# Shaping a nanobody against a bacterial glutaredoxin

Target, a bacterial glutaredoxin or one domain of it: MLFMKGTPDMPRCGFSAQTVACLRDAGAEFGAMDILPDPRIRQTLSAHSGWPTIPQLFIDGQLVGGCDIVTELHESGQLRELVKAAA

Starting nanobody: QVQLQESGGGLEQAGDSLRLSCAASGLTSGIVEDGWFRQAPGKEREFVAYISARSGNTYYTNSVKGRFTISRDNAKNTVYLQMNSLKPEDTAVYYCARLILVVTGRTFTRYIYWGQGTQVTVSS

A model of the two together, with the target as the first chain:
Amino acid sequence: MLFMKGTPDMPRCGFSAQTVACLRDAGAEFGAMDILPDPRIRQTLSAHSGWPTIPQLFIDGQLVGGCDIVTELHESGQLRELVKAAA
Amino acid sequence: QVQLQESGGGLEQAGDSLRLSCAASGLTSGIVEDGWFRQAPGKEREFVAYISARSGNTYYTNSVKGRFTISRDNAKNTVYLQMNSLKPEDTAVYYCARLILVVTGRTFTRYIYWGQGTQVTVSS
Repeated sequence: MLFMKGTPDMPRCGFSAQTVACLRDAGAEFGAMDILPDPRIRQTLSAHSGWPTIPQLFIDGQLVGGCDIVTELHESGQLRELVKAAA
Repeated sequence: QVQLQESGGGLEQAGDSLRLSCAASGLTSGIVEDGWFRQAPGKEREFVAYISARSGNTYYTNSVKGRFTISRDNAKNTVYLQMNSLKPEDTAVYYCARLILVVTGRTFTRYIYWGQGTQVTVSS
């Protein structure tokens, strides 16, 4: 599950767009939630993570990280392995 | 096994500047992000800023944008917070934090390490 600004086909910020690109390149099937229509979603995510960035990727209900973490995982080839476990 | 030591806190007047340092020691492996948090008396700890170790991307809470700058010296394994145009509302204990994401095969674990804190007091 990816919490992001916009949707995967129409991302509304560069960080969200970059994260979607990484997930698609890794062959991930993922659900997404646009946080912009409901500010309570962002507030809840920030309280849970303690690290208040958007997007935030969850795998099997566990927080992985945001754009910079996902990008680094993808560049190392580790993102592909993580999303295979979720598939 | 990560140890964080803050320094540079003190008593300042409003409008002054102060630079905090966070020296990290210990072995690290994984994806690293460093941050500063603060806790005023009677309040919850709040996020101030973070920096990604690889990309250098930064993010700031709204109340400090344009006044505070986070930076990292990779050679010294040290993170800095430059605080300009200090306000009495910036009075707090400032904590540095290091987030490490460790990936083993198809699993991952997030670790967050905290320093002991350094007091910053800003008088009007």

The target site includes a loop around Trp51, a strand region containing Leu63 and Val64, and helices bearing the acidic Asp68, Glu72, Glu75 and Glu81. Numbering is sequential along each chain. All structures and outcomes here come from computation rather than measurement. Each design makes substitutions in the incumbent, the best nanobody so far.

## CDR3 and CDR2 across the site

What does Y59T+R110Y do, given that Tyr59 rests on target Pro52, while Arg110 touches target Leu63 and hydrogen-bonds to the Val64 backbone? It is predicted to impair binding severely. No reliable pose emerges, so neither substitution can be singled out.

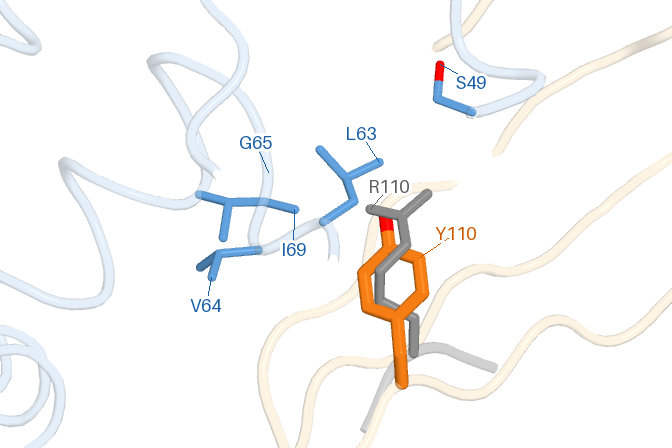
R110Y, with the old side chain gray, the new one orange, and target residues including Leu63 and Val64 blue. The close-ups each come from a single predicted structure, whose polar contacts are dashed; a bond that most other predictions lack is treated as absent in the text.

How does S55Y+R106L+R110Y fare, when Ser55 hydrogen-bonds to target Asp68 and Arg106 forms a salt bridge with target Glu81? It scores far below the starting design. Its placement is too uncertain to reveal new contacts.

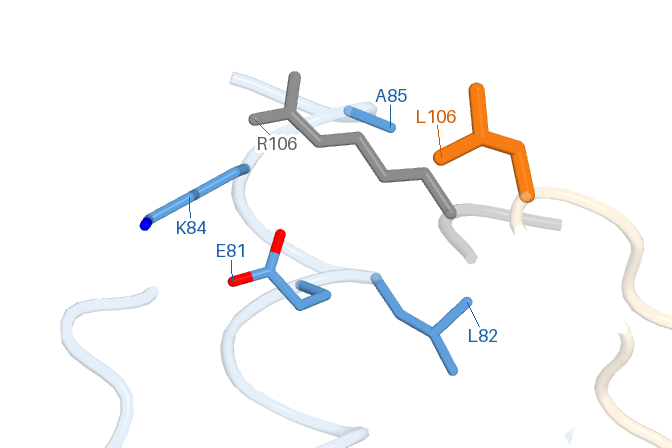
R106L, overlaid on the earlier pose, beside target Glu81, Lys84 and Ala85.

What about V102T+R110Y, where Val102 has no steady target contact? This pair is predicted to weaken binding, again without a dependable pose. Losing Arg110 may be costly in this background, although no design tests that alone.

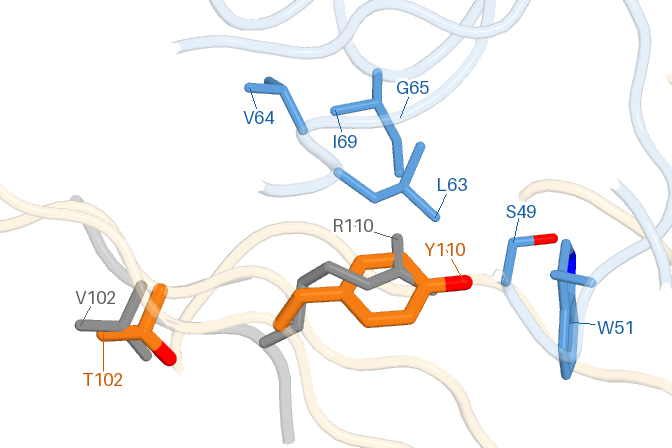
V102T+R110Y with target Ser49, Trp51, Leu63 and Val64.

## CDR2 and the acidic helix

What follows from Y50R+S55Y+Y59T, where Tyr50 lies against target Trp51 and Thr53, Ser55 bonds to target Asp68, and Tyr59 touches target Pro52? The modelled interface improves, and this becomes the incumbent. Arg50 keeps the old contacts and adds a salt bridge to Asp68, which binder Ser52 now hydrogen-bonds. Tyr55 spans target Asp68, Thr71, Glu72 and Glu75, hydrogen-bonding to Glu75 and the Glu72 backbone, while Thr59 meets Thr53. Positive charge and hydrogen-bond donors plausibly suit this acidic surface, but the credit is shared.

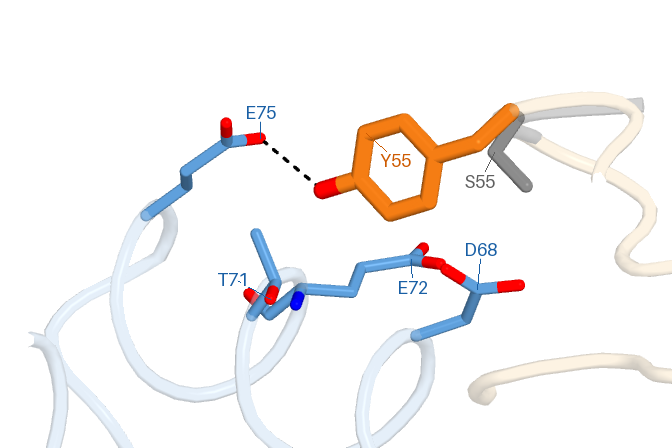
S55Y beside target Asp68, Thr71, Glu72 and Glu75.

How does R50Y+Y55T compare, replacing that salt-bridging arginine and the tyrosine along the helix? It scores below the incumbent. Both new residues hydrogen-bond to target Asp68, but the charge pair and the wider helix coverage vanish. Neutral bonds to one aspartate seem an incomplete replacement.

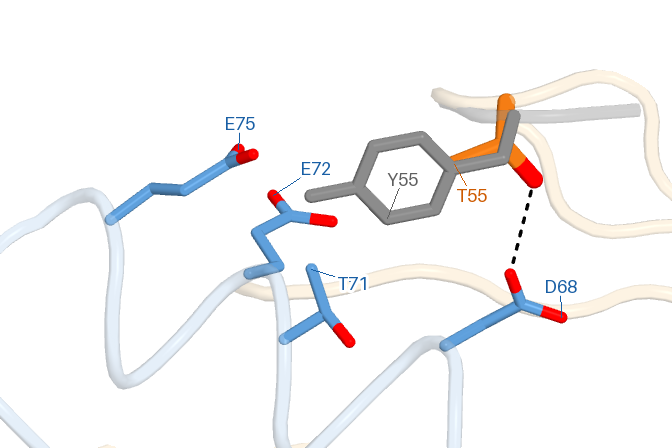
Y55T beside target Asp68, Thr71, Glu72 and Glu75.

## Along the helical face

What happens with L99F+V103Q, when Leu99 touches target Trp51 and Val103 sits against target Gln78 and Leu82? The modelled interface deteriorates. Phe99 adds target Ile69, but Gln103 loses Leu82, binder Arg110 loses its backbone bond, and binder Ile112 leaves Trp51. A bulkier ring and a longer polar side chain may together unsettle CDR3.

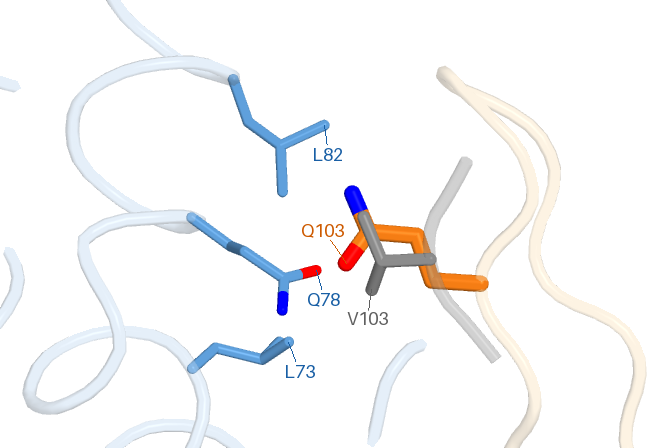
V103Q with target Leu73, Gln78 and Leu82.

Where does Y55H+V103P land, changing the tyrosine bonded to target Glu72 and Glu75 and the valine beside target Leu82? It falls far below the incumbent and cannot be placed reliably. Histidine has less reach and proline constrains the backbone, so either could contribute.

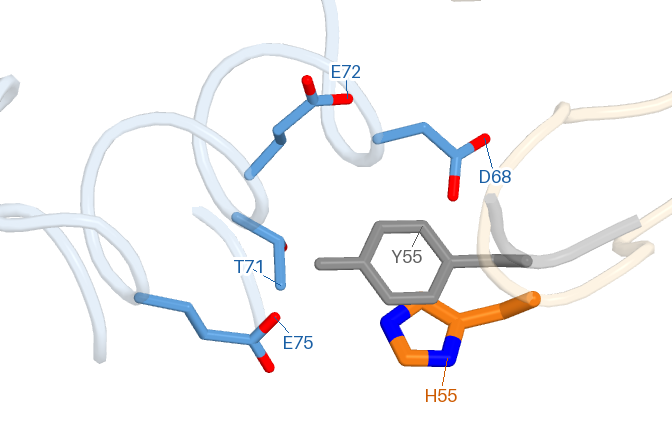
Y55H beside target Asp68, Thr71, Glu72 and Glu75.

What comes of V32T+R106L, where Val32 makes no steady contact and Arg106 pairs with target Glu81 while touching Lys84 and Ala85? The pair is predicted to strengthen binding and is carried forward. Leu106 lies against Glu81 and Ala85, and Thr32 stays out of contact. Binder Arg110 moves its backbone bond from target Val64 to Ser49. Removing a positive charge near Lys84 may offset the lost salt bridge, though Thr32 could also act indirectly.

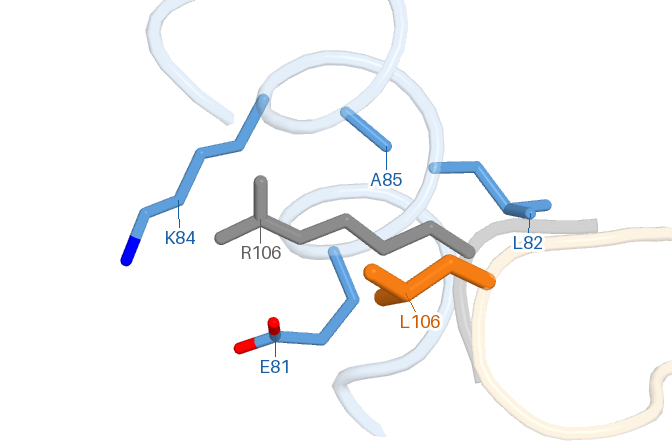
R106L with target Glu81, Leu82, Lys84 and Ala85.

## Around the tryptophan loop and the strand

How does D34H+R110Y fare, with Asp34 grazing target Trp51 and Arg110 contacting target Ser49 and Leu63? It is predicted to be very damaging. The model offers no trustworthy pose from which to read a cause.

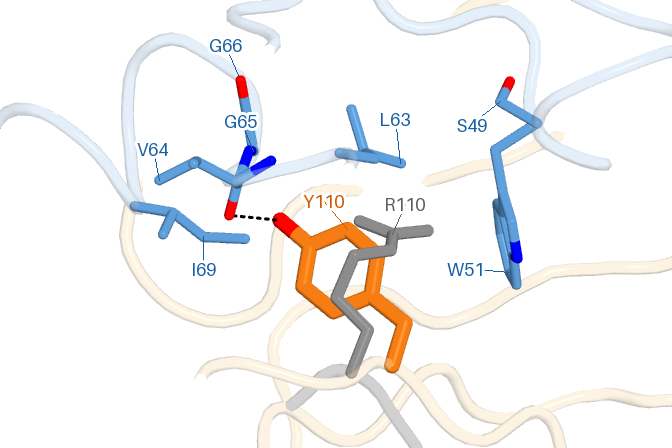
R110Y with target Ser49, Trp51, Leu63 and Val64.

What does V102T+R110Y do in the present incumbent, replacing the noncontacting valine and that same arginine? It is predicted to improve binding and takes over as incumbent. Tyr110 keeps the bond to the target Ser49 backbone and lies against Ser49 and Leu63. Thr102 makes no steady contact, but binder Leu101 gains target Val64 and Ile69. The identical pair scores below the starting design when made there, so its value appears to depend on the substitutions adopted in between.

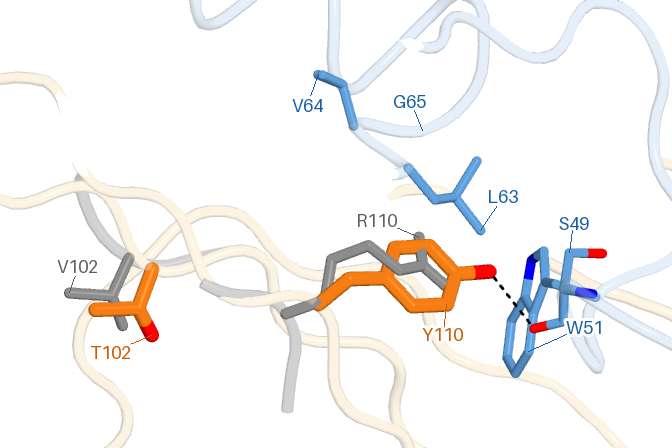
V102T+R110Y with target Ser49, Trp51, Leu63 and Val64.

What about D34H+T107S+T109E, where Asp34 skims target Trp51 and neither threonine has a steady partner? The modelled interface deteriorates sharply. His34 and Ser107 only brush target Trp51 and Leu82, respectively, and Glu109 finds no lasting contact. Binder Tyr110 loses its bond to target Ser49, which suggests an indirect disturbance of CDR3.

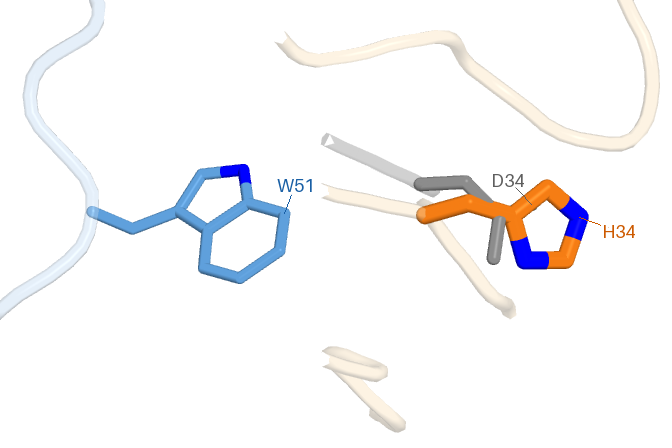
D34H beside target Trp51.

And D34H+Y111N, which changes the same aspartate along with a tyrosine lacking steady target contact? This is predicted to be advantageous, and both substitutions are kept. His34 still only brushes target Trp51, Asn111 makes no steady contact, and binder Tyr110 gains target Val64. These contacts do little to explain the gain.

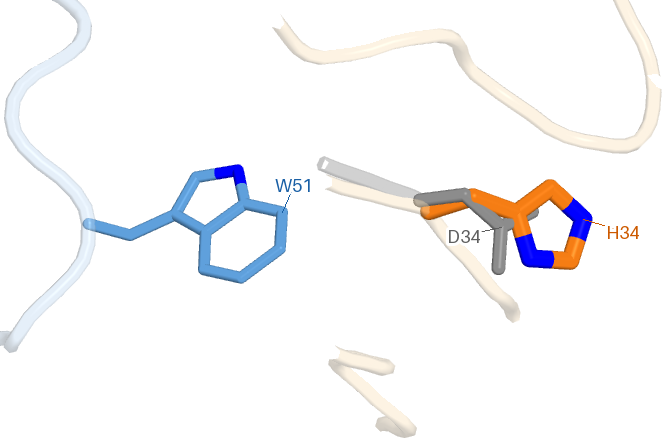
D34H beside target Trp51.

## The hydrophobic patch under CDR3

What results from L101R+Y110V, when Leu101 covers target Val64, Ile69 and Leu73, and Tyr110 contacts target Ser49, Leu63 and Val64? Binding is predicted to weaken greatly, and no dependable pose remains. Arginine would bring charge to a nonpolar patch, while valine lacks tyrosine's reach and hydroxyl.

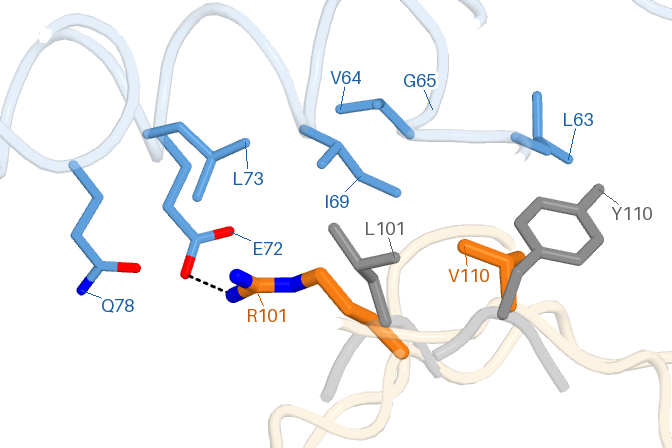
L101R+Y110V with target Leu63, Val64, Ile69 and Leu73.

How does R50L+F108N compare, given Arg50's salt bridge to target Asp68 and Phe108's seat among target Ile59, Gln62, Val64 and Leu82? It scores far below the incumbent, with its placement unresolved. Both swaps probably mismatch their surroundings, putting a nonpolar group by an acid and a small amide on a largely hydrophobic surface.

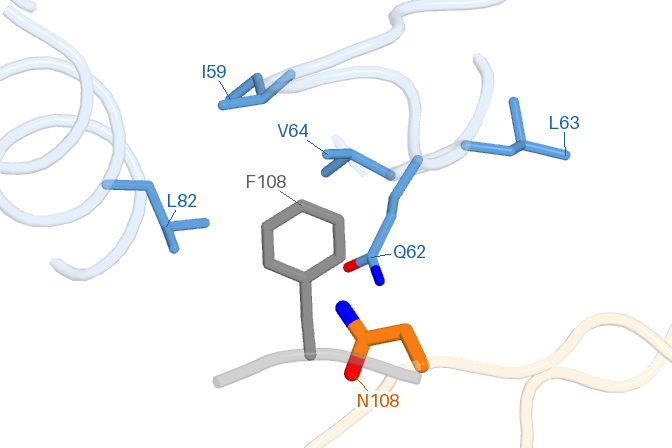
F108N with target Ile59, Gln62, Val64 and Leu82.

What does F108L+Y110A do, exchanging both rings that lie against target Val64 for aliphatic side chains? It is predicted to impair binding heavily. Leu108 retains only target Leu82, and Ala110 scarcely reaches target Leu63. Binder Arg50 and Thr59 also lose contact with target Trp51 and Thr53, respectively. Hydrophobic character without the bulk seems insufficient here.

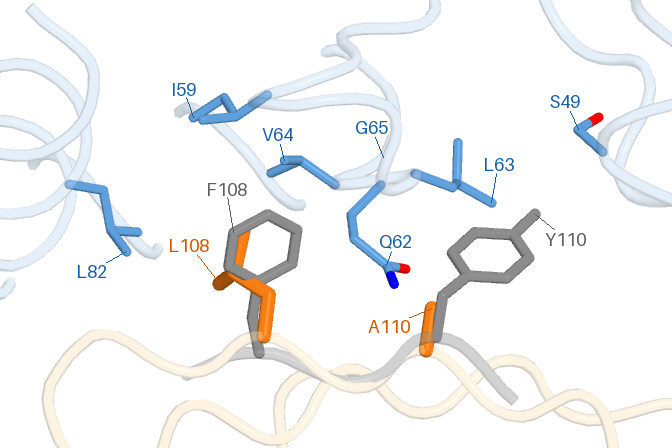
F108L+Y110A with target Ser49, Ile59, Leu63, Val64 and Leu82.

## The polar contacts of CDR2

What happens with S52T+R54H, where Ser52 hydrogen-bonds to target Asp68, and Arg54 touches target Glu72 and forms a salt bridge with Glu75? The pair is predicted to be highly damaging and yields no reliable pose. Threonine's extra methyl may crowd the site, and the shorter, mostly neutral histidine is unlikely to keep the salt bridge.

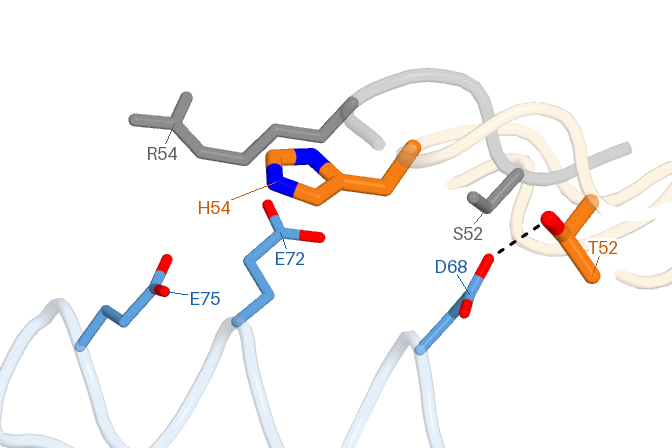
S52T+R54H with target Asp68, Glu72 and Glu75.

How does S52D+Y55F fare, replacing the serine bonded to target Asp68 and the tyrosine bonded to target Glu72 and Glu75? It scores far below the incumbent. Asp52 sets a negative charge beside Asp68, and Phe55 covers the helix without hydrogen-bonding to it. Repulsion and lost bonds probably outweigh a new salt bridge between binder Arg54 and Glu72.

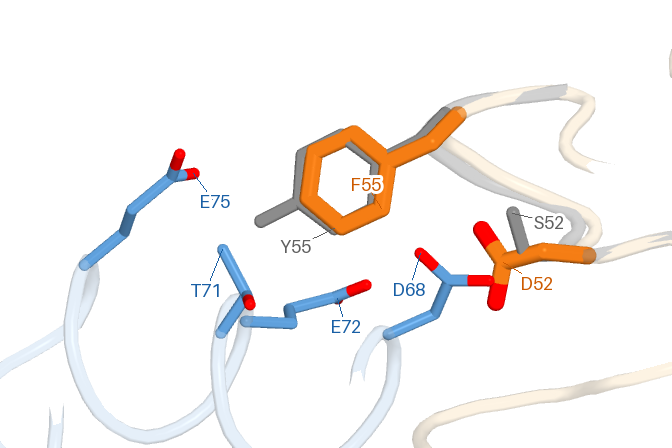
S52D+Y55F with target Asp68, Thr71, Glu72 and Glu75.

## The whole interface

The best design carries V32T+D34H+Y50R+S55Y+Y59T+V102T+R106L+R110Y+Y111N. It scores far above the start, and its interface is predicted with confidence.

Its sequence: QVQLQESGGGLEQAGDSLRLSCAASGLTSGITEHGWFRQAPGKEREFVARISARYGNTTYTNSVKGRFTISRDNAKNTVYLQMNSLKPEDTAVYYCARLILTVTGLTFTYNIYWGQGTQVTVSS

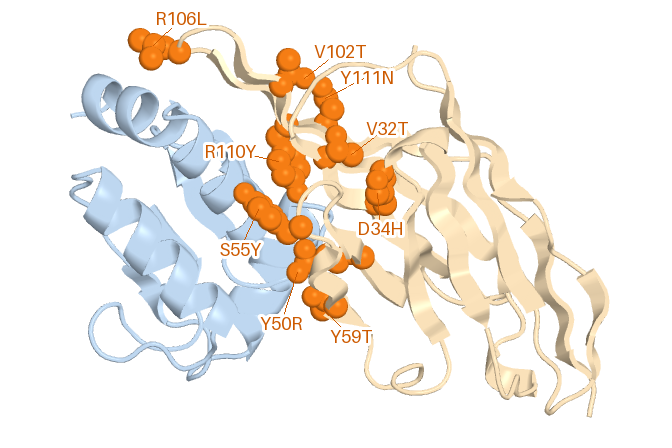
The final complex, with the target pale blue, the binder pale orange, and side chains that differ from the start as orange spheres.

Against the target's acidic Asp68, Glu72 and Glu75, the predictions favor positive charges and hydrogen-bond donors: binder Arg50, Ser52, Arg54 and Tyr55. Over the strand and neighboring nonpolar helix surface, they favor binder Leu101 and the large rings of Phe108 and Tyr110, with nonpolar Val103 and Leu106 farther along the helices. Binder Glu33, Phe37, Ala97, Leu99 and Ile112 surround target Trp51, though most of these positions are untested.

The predictions argue against an acid beside target Asp68, against charged or polar replacements at binder positions 101, 103 and 108, and against shrinking the aromatic contacts. All of this rests on combined substitutions, and as V102T+R110Y shows, the same change can be predicted to impair binding in one background and improve it in another.